# Substitutions in an antibody Fv designed against a prophage antirepressor

The target was a prophage antirepressor from Bacillota.

Target sequence: MIKQIFNEKEIRFIEKDGEYWAVASDVAKALGYSHTPHMARLLDVSEKDVHNVDTLRGKQKAVIISEVGIYEAIWNSRREEAEEFKQWVKQVIKEYAKQRVLKVMKRSEC

Starting Fv, numbered sequentially along each chain: VH: DVQLVESGGGLVQPGGSRKLSCAASGFTSYLDISHWVRQAPEMGLEWVAYIRGSGGTIYYGDTVKGRFTISRDNPKNTLFLQMTSLRSEDTAMYYCARSALDDPNNDYEIAYWGQGTSVTVSS VL: NIMLTQSPSSLAVSAGERVTMSCKSTQSLRLPGFDIDYLAWYQQKPGQSPKLLIYWASNRDSGVPDRFTGSGSGTDFTLTINSVQPEDLAVYYCHQSRDLWTFGGGTKLEIK

The predicted pose of the binder on its target:
């Protein structure tokens, strides 16, 4: 499990089948969703899974979301900061399309 | 040992105001999501208010909207409920209910509850 | 608003007996495509604050005895205590978090 900073929030990532999936509640908090079940309903079934997460209270089952699911959550966010982030990501994608390297989930400097 | 302690309850007249506090101790991490939940005498639980750790997202139950204000002091790890325009139906035990930052189901999996503080609204 | 209806409102049993109580929701609490229902059960013993027992309809919280079993999906949920102990005297509340937060009316369990 690794942690990344997005919008001053820690997002927990879990390796699954060679890819990194994020704890859904961490993403929901970072993007200002009302609560995790609301965000989860906006995502496609293939973008979600269930996984055990180690916590201070012990192991708990949690929803995890794929890298694509994180991207979809960003595009569906209603927060003003998320709209500005969407516009910034669109510009980055356009600029780096010729370089064929893109990180969708970049760290935010706060 | 994690502890939540509510205070500020008591007797108040209808139309009056009261500010409740919830102090947290024994936490090794910043608490993210906090609720107030109340229970009228011999009645069930009623969700009252919700606030995220940053204070940016706030929700109220329909019965208290416009009269109650939830807030927090993050350096002191303290949660508040400012109640105004109190009515007899606001008489209840008020619980502070909070989740830890690392709880992956922190929207409703509320691991920490205080002992409650009683508010009685009576003329 | 999603409303939760619990039944029965109260019951009394002898220690060692099996107890079943119901929670019904006005809307499905299920995450489509997954075996997840946003329903929790809380226990409130006399003079105490609530304690989480079950999350996602069937998953016991840490330290909860295995005699407590949650089941059901969609709109119909059940809490079962397979061999009631004297310390299980409490009111049991169901709770949904699919859309905001709502508690059921509670089921009071008394031990003869």
């Amino acid at each position: 499990m690794i942690k990344q900073i997005f919008n001053e929030k820690e997002i927990r990532f879990i390796e699954k089948d060679g890819e990194y999936w994020a704890v859904a509640s961490d993403v929901a908090k970072a993007l200002g969703y009302s609560h995790t079940p609301h965000m989860a309903r906006l995502l496609d079934v293939s973008e979600k899974d269930v996984h055990n997460v180690d916590t201070l209270r012990g192991k708990q089952k949690a929803v995890i979301i794929s890298e694509v699911g994180i991207y979809e959550a960003i595009w569906n966010s209603r927060r003003e900061e998320a709209e500005e982030f969407k516009q910034w990501v669109k510009q980055v994608i356009k600029e780096y399309a010729k370089q064929r390297v893109l990180k969708v989930m970049k760290r935010s400097e706060c | 040992d994690v502890q939540l302690v509510e205070s500020g309850g008591g007797l108040v007249q209808p139309g009056g105001s009261r500010k409740l506090s919830c102090a947290a101790s024994g936490f090794t991490s910043y608490l993210d999501i906090s609720h107030w939940v109340r229970q009228a005498p011999e009645m069930g639980l009623e969700w009252v208010a919700y606030i995220r750790g940053s204070g940016g997202t706030i929700y109220y139950g329909d019965t208290v909207k416009g009269r109650f204000t939830i807030s927090r002091d993050n350096p002191k790890n303290t949660l508040f409920l400012q109640m105004t325009s109190l009515r007899s139906e606001d008489t209840a035990m008020y619980y502070c209910a909070r989740s830890a930052l690392d709880d992956p189901n922190n929207d409703y999996e509320i691991a920490y509850w205080g002992q409650g503080t009683s508010v009685t609204v009576s003329s | 608003n999603i409303m939760l209806t619990q039944s029965p409102s109260s019951l009394a049993v002898s220690a060692g007996e099996r107890v079943t109580m119901s929670c019904k929701s006005t809307q499905s609490l299920r995450l489509p495509g997954f075996d997840i229902d946003y329903l929790a059960w809380y226990q409130q013993k006399p003079g105490q604050s609530p304690k989480l027992l079950i999350y996602w309809a069937s998953n016991r919280d840490s330290g909860v005895p295995d005699r407590f079993t949650g089941s059901g999906s969609g709109t119909d949920f059940t809490l079962t205590i397979n061999s009631v102990q004297p310390e299980d005297l409490a009111v049991y509340y169901c709770h949904q978090s699919r859309d905001l937060w709502t508690f059921g009316g509670g089921t009071k369990l008394e031990i003869k």

Every structure and outcome below reflects a computed view of the interface, not a laboratory measurement.

## Trial 1

Compared with the starting template, VH Thr57Ser, VH Asp102Gly and VL Phe34Trp produced much looser predicted binding. VH Asp102 had engaged target Arg12, Thr55 and Leu56, while VL Phe34 had rested on target Val45, Lys48 and Asp49. The variant could not be placed reliably, leaving the cause unresolved.

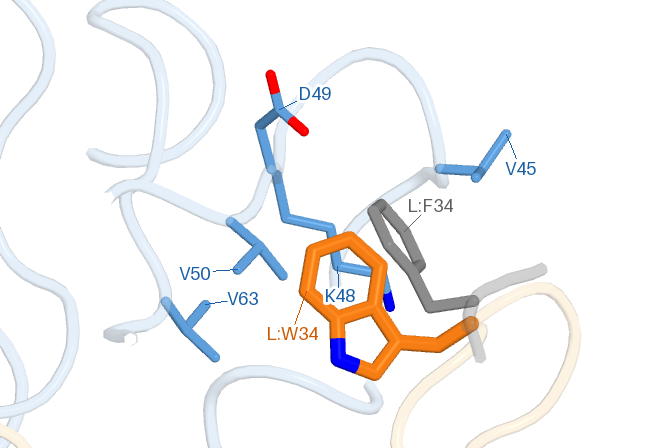
VL Phe34Trp near target Val45, Lys48 and Asp49, with the old side chain gray, the new orange and target residues blue. Here and below, any dashes link polar atoms that lie close in one sampled model; the description keeps to bonds found in a majority of the models.

## Trial 2

With VH Tyr108Asn, predicted affinity improved. The tyrosine had made no steady contact, whereas asparagine packed against target Pro37, suggesting that a smaller residue fitted this part of CDR-H3 better. The variant became the template.

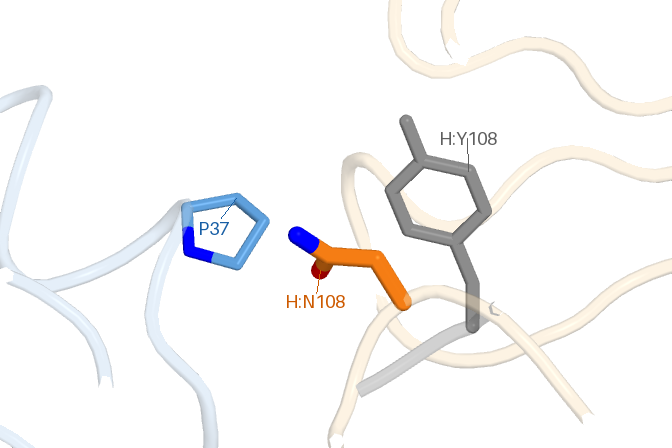
VH Tyr108Asn beside target Pro37.

## Trial 3

VH Thr57Gln was introduced, and computed affinity was roughly maintained. Threonine had only grazed the target, whereas glutamine met target Gly32 and hydrogen-bonded to the Lys29 backbone. A lost salt bridge between VH Glu109 and target Arg57 may have offset these gains. The template was kept.

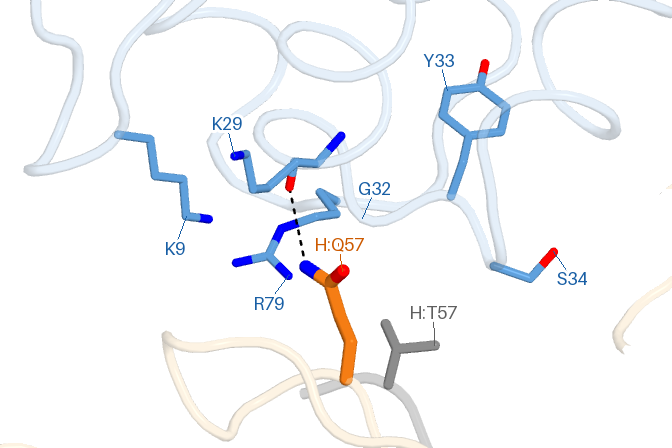
VH Thr57Gln near target Lys29 and Gly32.

## Trial 4

The variant carrying VH Asp103Phe, VH Pro104Ile and VL Tyr38Ala came out far behind in predicted affinity. VH Asp103 had paired with target Arg57, VH Pro104 had fitted against target Val53, Gln60 and Ala62, and VL Tyr38 had covered target Pro37. No dependable pose emerged, perhaps because charge pairing, loop rigidity and aromatic packing were disturbed together.

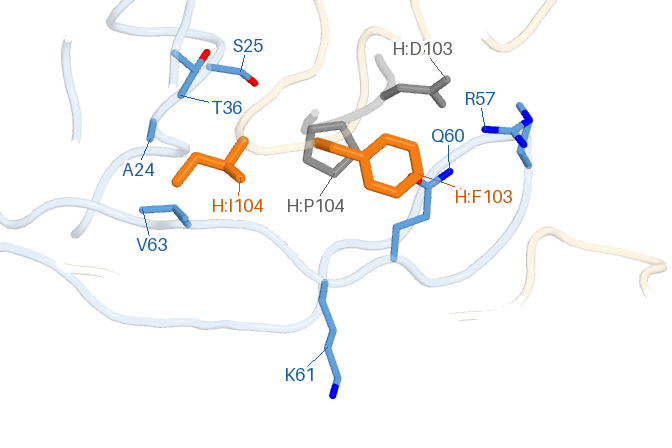
VH Pro104Ile and Asp103Phe, overlaid on the earlier pose, near target Ser25, Arg57 and Gln60.

## Trial 5

VH Thr57Gln, VH Leu101Gly and VL Arg98Tyr were predicted to strengthen binding. VL Tyr98 kept the contacts with target Arg41, added a backbone hydrogen bond to target His35 and plausibly relieved repulsion between the arginines. VH Gln57 lay against target Gly32, and VH Gly101 skimmed target Lys29. No substitution could be credited individually, and all three entered the template.

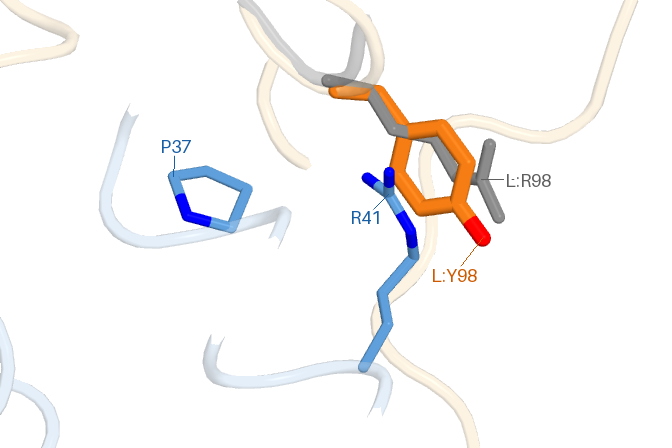
VL Arg98Tyr beside target Pro37 and Arg41.

## Trial 6

VL Phe34Asp, Tyr38Leu and Trp56Tyr produced much looser modelled binding. VL Asp34 retained target Lys48 but lost Val45, Asp49 and Val50, and VL Tyr56 no longer reached target Val63. VL Leu38 still met target Pro37. Reduced hydrophobic coverage probably outweighed the contacts gained elsewhere.

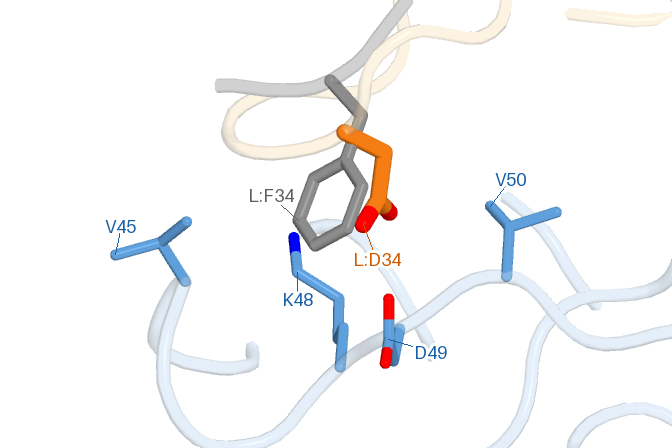
VL Phe34Asp near target Val45, Lys48, Asp49 and Val50.

## Trial 7

With VH Asp102Thr, VH Asn106Tyr and VL Tyr55Val, predicted affinity was essentially unaltered. VH Thr102 kept the backbone hydrogen bond to target Arg12 but released Thr55 and Leu56. New packing of VH Tyr106 against target Ser25 may have compensated, and VL Tyr55 had been marginal. None was adopted.

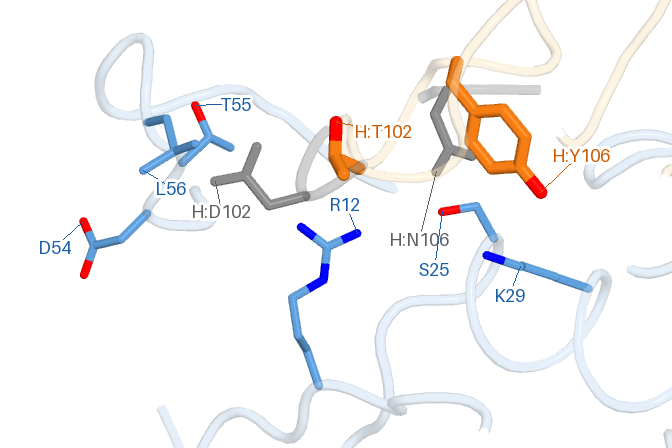
VH Asp102Thr and Asn106Tyr near target Arg12, Ser25 and Leu56.

## Trial 8

VH Asn108Glu, VL Asn59Thr and VL Tyr98Ser were introduced, and expected affinity stayed about level. VH Glu108 still touched target Pro37, and VL Asn59 had been peripheral. VL Ser98 preserved the backbone bonds to target His35 and Arg41, and its side-chain hydrogen bond to Arg41 possibly made up for lost ring packing. The template stood.

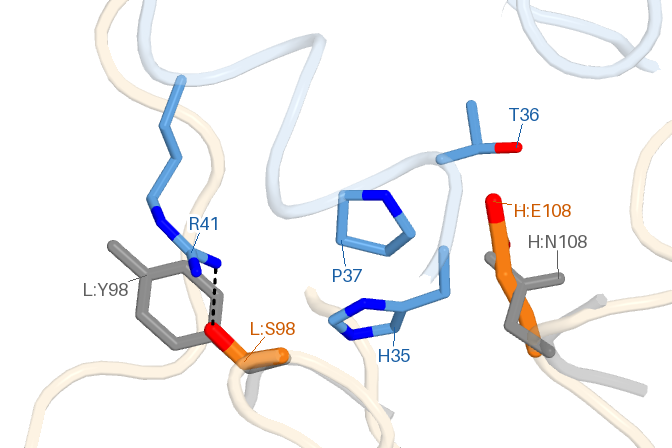
VL Tyr98Ser and VH Asn108Glu near target His35, Pro37 and Arg41.

## Trial 9

The VL Phe34Leu, Tyr55Phe and Asp61Gln variant came out ahead in predicted affinity and became the template. Local contacts did not explain this: VL Leu34 kept only target Lys48 and Asp49, VL Phe55 made no steady contact, and VL Gln61 gave up a salt bridge to target Arg57. The gain may have arisen elsewhere, as VH Tyr30 and Asp32 engaged target Lys29 and VL Pro32 met target Arg41.

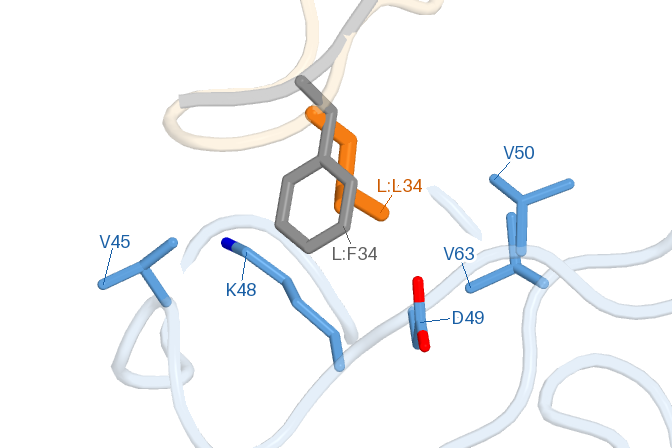
VL Phe34Leu near target Lys48 and Asp49.

## Trial 10

VH Asp107Lys, VL Pro32Tyr and VL Asp99Glu were predicted to weaken binding greatly. The pose changed. VH Lys107, whose side chain cannot accept hydrogen bonds, lost the aspartate's bonds to target Thr36. VL Tyr32 left target Arg41 and Lys48, while VL Glu99 settled against target Val45.

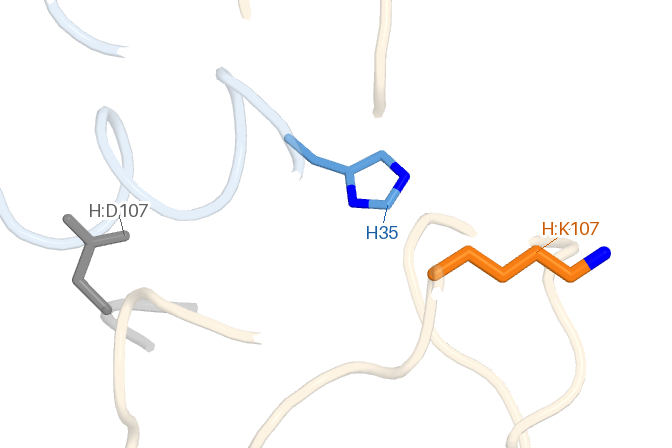
VH Asp107Lys near target His35, with the old binder overlaid on the new pose.

## Trial 11

VH Tyr30Phe, VH Tyr59Arg and VL Tyr38Arg produced far looser predicted binding. These tyrosines had contacted target Lys29, Ser34 and Pro37, respectively. No trustworthy complex was obtained, but added positive charge may have suited this lysine- and arginine-bearing face poorly.

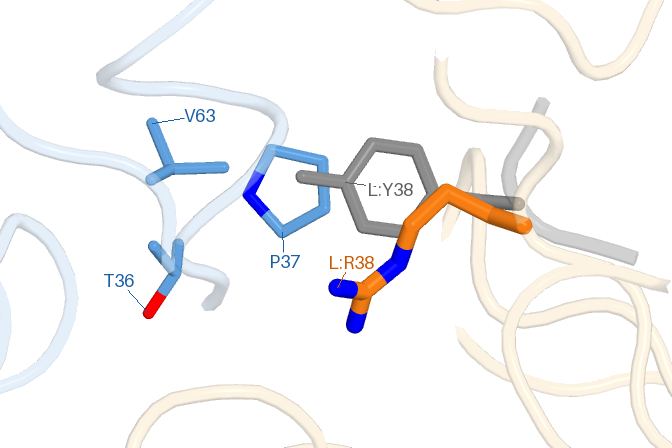
VL Tyr38Arg near target Thr36, Pro37 and Val63.

## Trial 12

With VL Ser97Arg, Tyr98Phe and Leu100Phe, computed affinity was severely compromised. VL Phe98 lost target His35 and Pro37, although VL Arg97 kept its backbone bond to target His35 and VL Phe100 gained contacts with target His35 and His38. VH Tyr30 also released target Lys29. These modest shifts did not readily explain so large a decline.

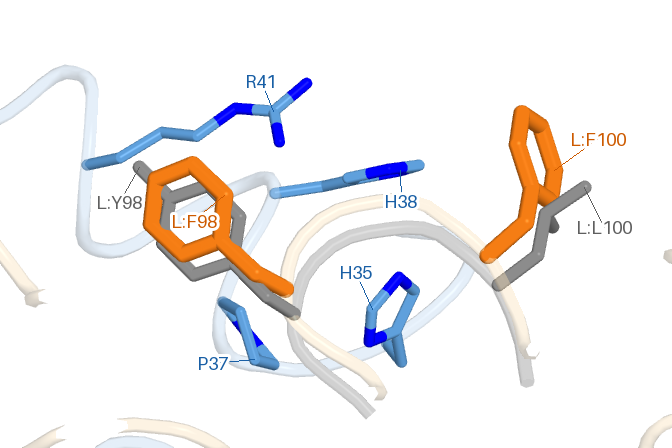
VL Tyr98Phe and Leu100Phe near target His35, His38 and Arg41.

## Trial 13

VH Asp107Glu, VL Leu34Gly and VL Tyr98Ile were introduced, and predicted affinity worsened sharply. The binding mode became uncertain. Glutamate may have been too long to bond to target Thr36, glycine offered no side chain to target Lys48 and Asp49, and isoleucine replaced the ring against target Pro37 and Arg41.

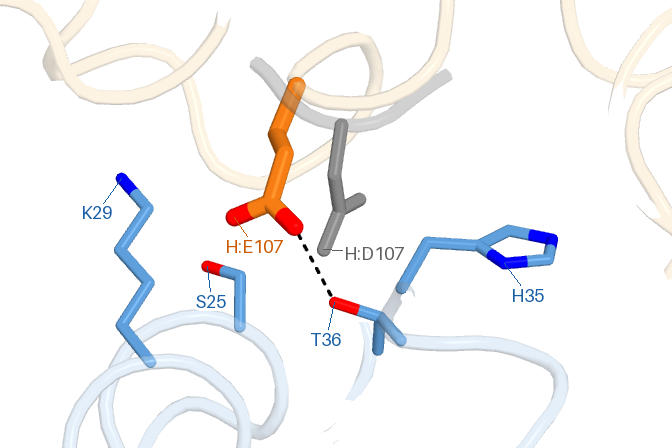
VH Asp107Glu near target His35 and Thr36.

## Trial 14

The VH Asp107Gln variant came out behind the template in modelled affinity. Glutamine lay against target Ser25, abandoning the packing on His35 and Thr36 and the hydrogen bonds to Thr36. VH Tyr30 and Asp32 also lost their bonds to target Lys29. This isolated substitution suggested that the short carboxylate anchored CDR-H3.

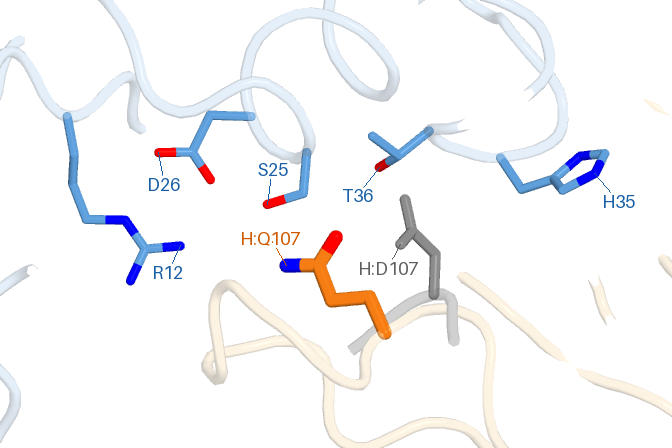
VH Asp107Gln near target Ser25, His35 and Thr36.

## Trial 15

VH Ser54Trp, Asp103Tyr and Asp107Ser were predicted to make binding much weaker. VH Trp54 left target Lys29, and VH Tyr103 exchanged the salt bridge with target Arg57 for a hydrogen bond and packing. VH Ser107 only brushed target Thr36, again consistent with a need for aspartate.

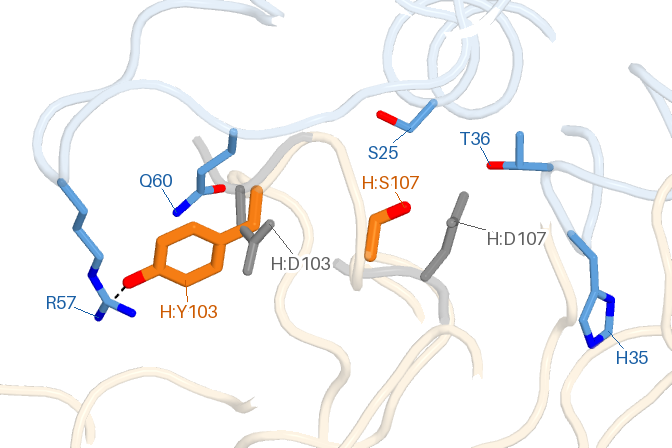
VH Asp103Tyr and Asp107Ser near target Thr36 and Arg57.

## Trial 16

VH Tyr59Ala, VL Leu31Arg and VL Asp99Glu produced much looser computed binding. VH Tyr59 had covered target Ser34, VL Leu31 had lain against target Ala40 and Arg41, and VL Asp99 had been peripheral. Repulsion between VL Arg31 and target Arg41 was plausible, but no reliable structure supported it.

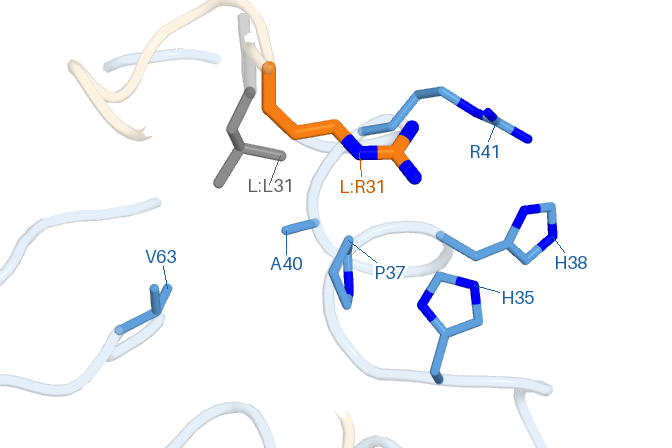
VL Leu31Arg near target Ala40 and Arg41.

## Trial 17

With VL Tyr98Val, predicted affinity was reduced. Valine made only glancing contact with target Pro37 and Arg41 and lost the backbone bonds to His35 and Arg41. Because serine had preserved those bonds, β-branching seemed a likelier cause than small size.

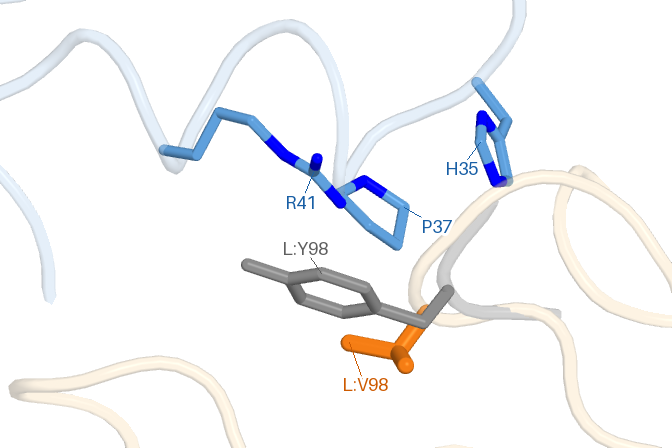
VL Tyr98Val near target His35, Pro37 and Arg41.

## The final design and what the predictions favored

The best design came from trial 9, with a confidently modelled interface and far better predicted binding than the start. It carried VH Thr57Gln, Leu101Gly and Tyr108Asn, with VL Phe34Leu, Tyr55Phe, Asp61Gln and Arg98Tyr.

Final Fv: VH: DVQLVESGGGLVQPGGSRKLSCAASGFTSYLDISHWVRQAPEMGLEWVAYIRGSGGQIYYGDTVKGRFTISRDNPKNTLFLQMTSLRSEDTAMYYCARSAGDDPNNDNEIAYWGQGTSVTVSS VL: NIMLTQSPSSLAVSAGERVTMSCKSTQSLRLPGLDIDYLAWYQQKPGQSPKLLIFWASNRQSGVPDRFTGSGSGTDFTLTINSVQPEDLAVYYCHQSYDLWTFGGGTKLEIK

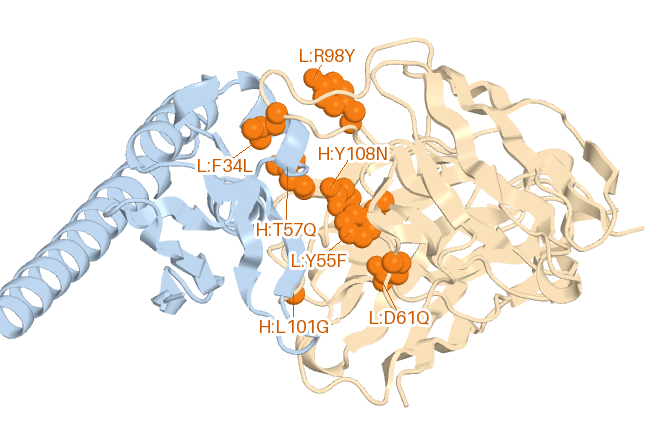
The final complex, with the target pale blue, the binder pale orange and substituted side chains as orange spheres.

The predictions favored a close fit along target His35 to Arg41. Single substitutions supported aspartate at VH 107 for hydrogen bonding to target Thr36, tyrosine over valine at VL 98, and asparagine over tyrosine at VH 108. Serine at VL 98 appeared tolerable in combination.

Less direct evidence favored VH Tyr30 and Asp32 as polar partners for target Lys29, an acid at VH 103 for target Arg57, and proline at VH 104. It also favored hydrophobic or aromatic side chains at VL 31, 34, 38 and 56, facing target Ala40, Lys48, Pro37 and Val63, respectively. Combinations that introduced positive charge near target His35 to Arg41, or stripped away this nonpolar packing, were consistently disfavored.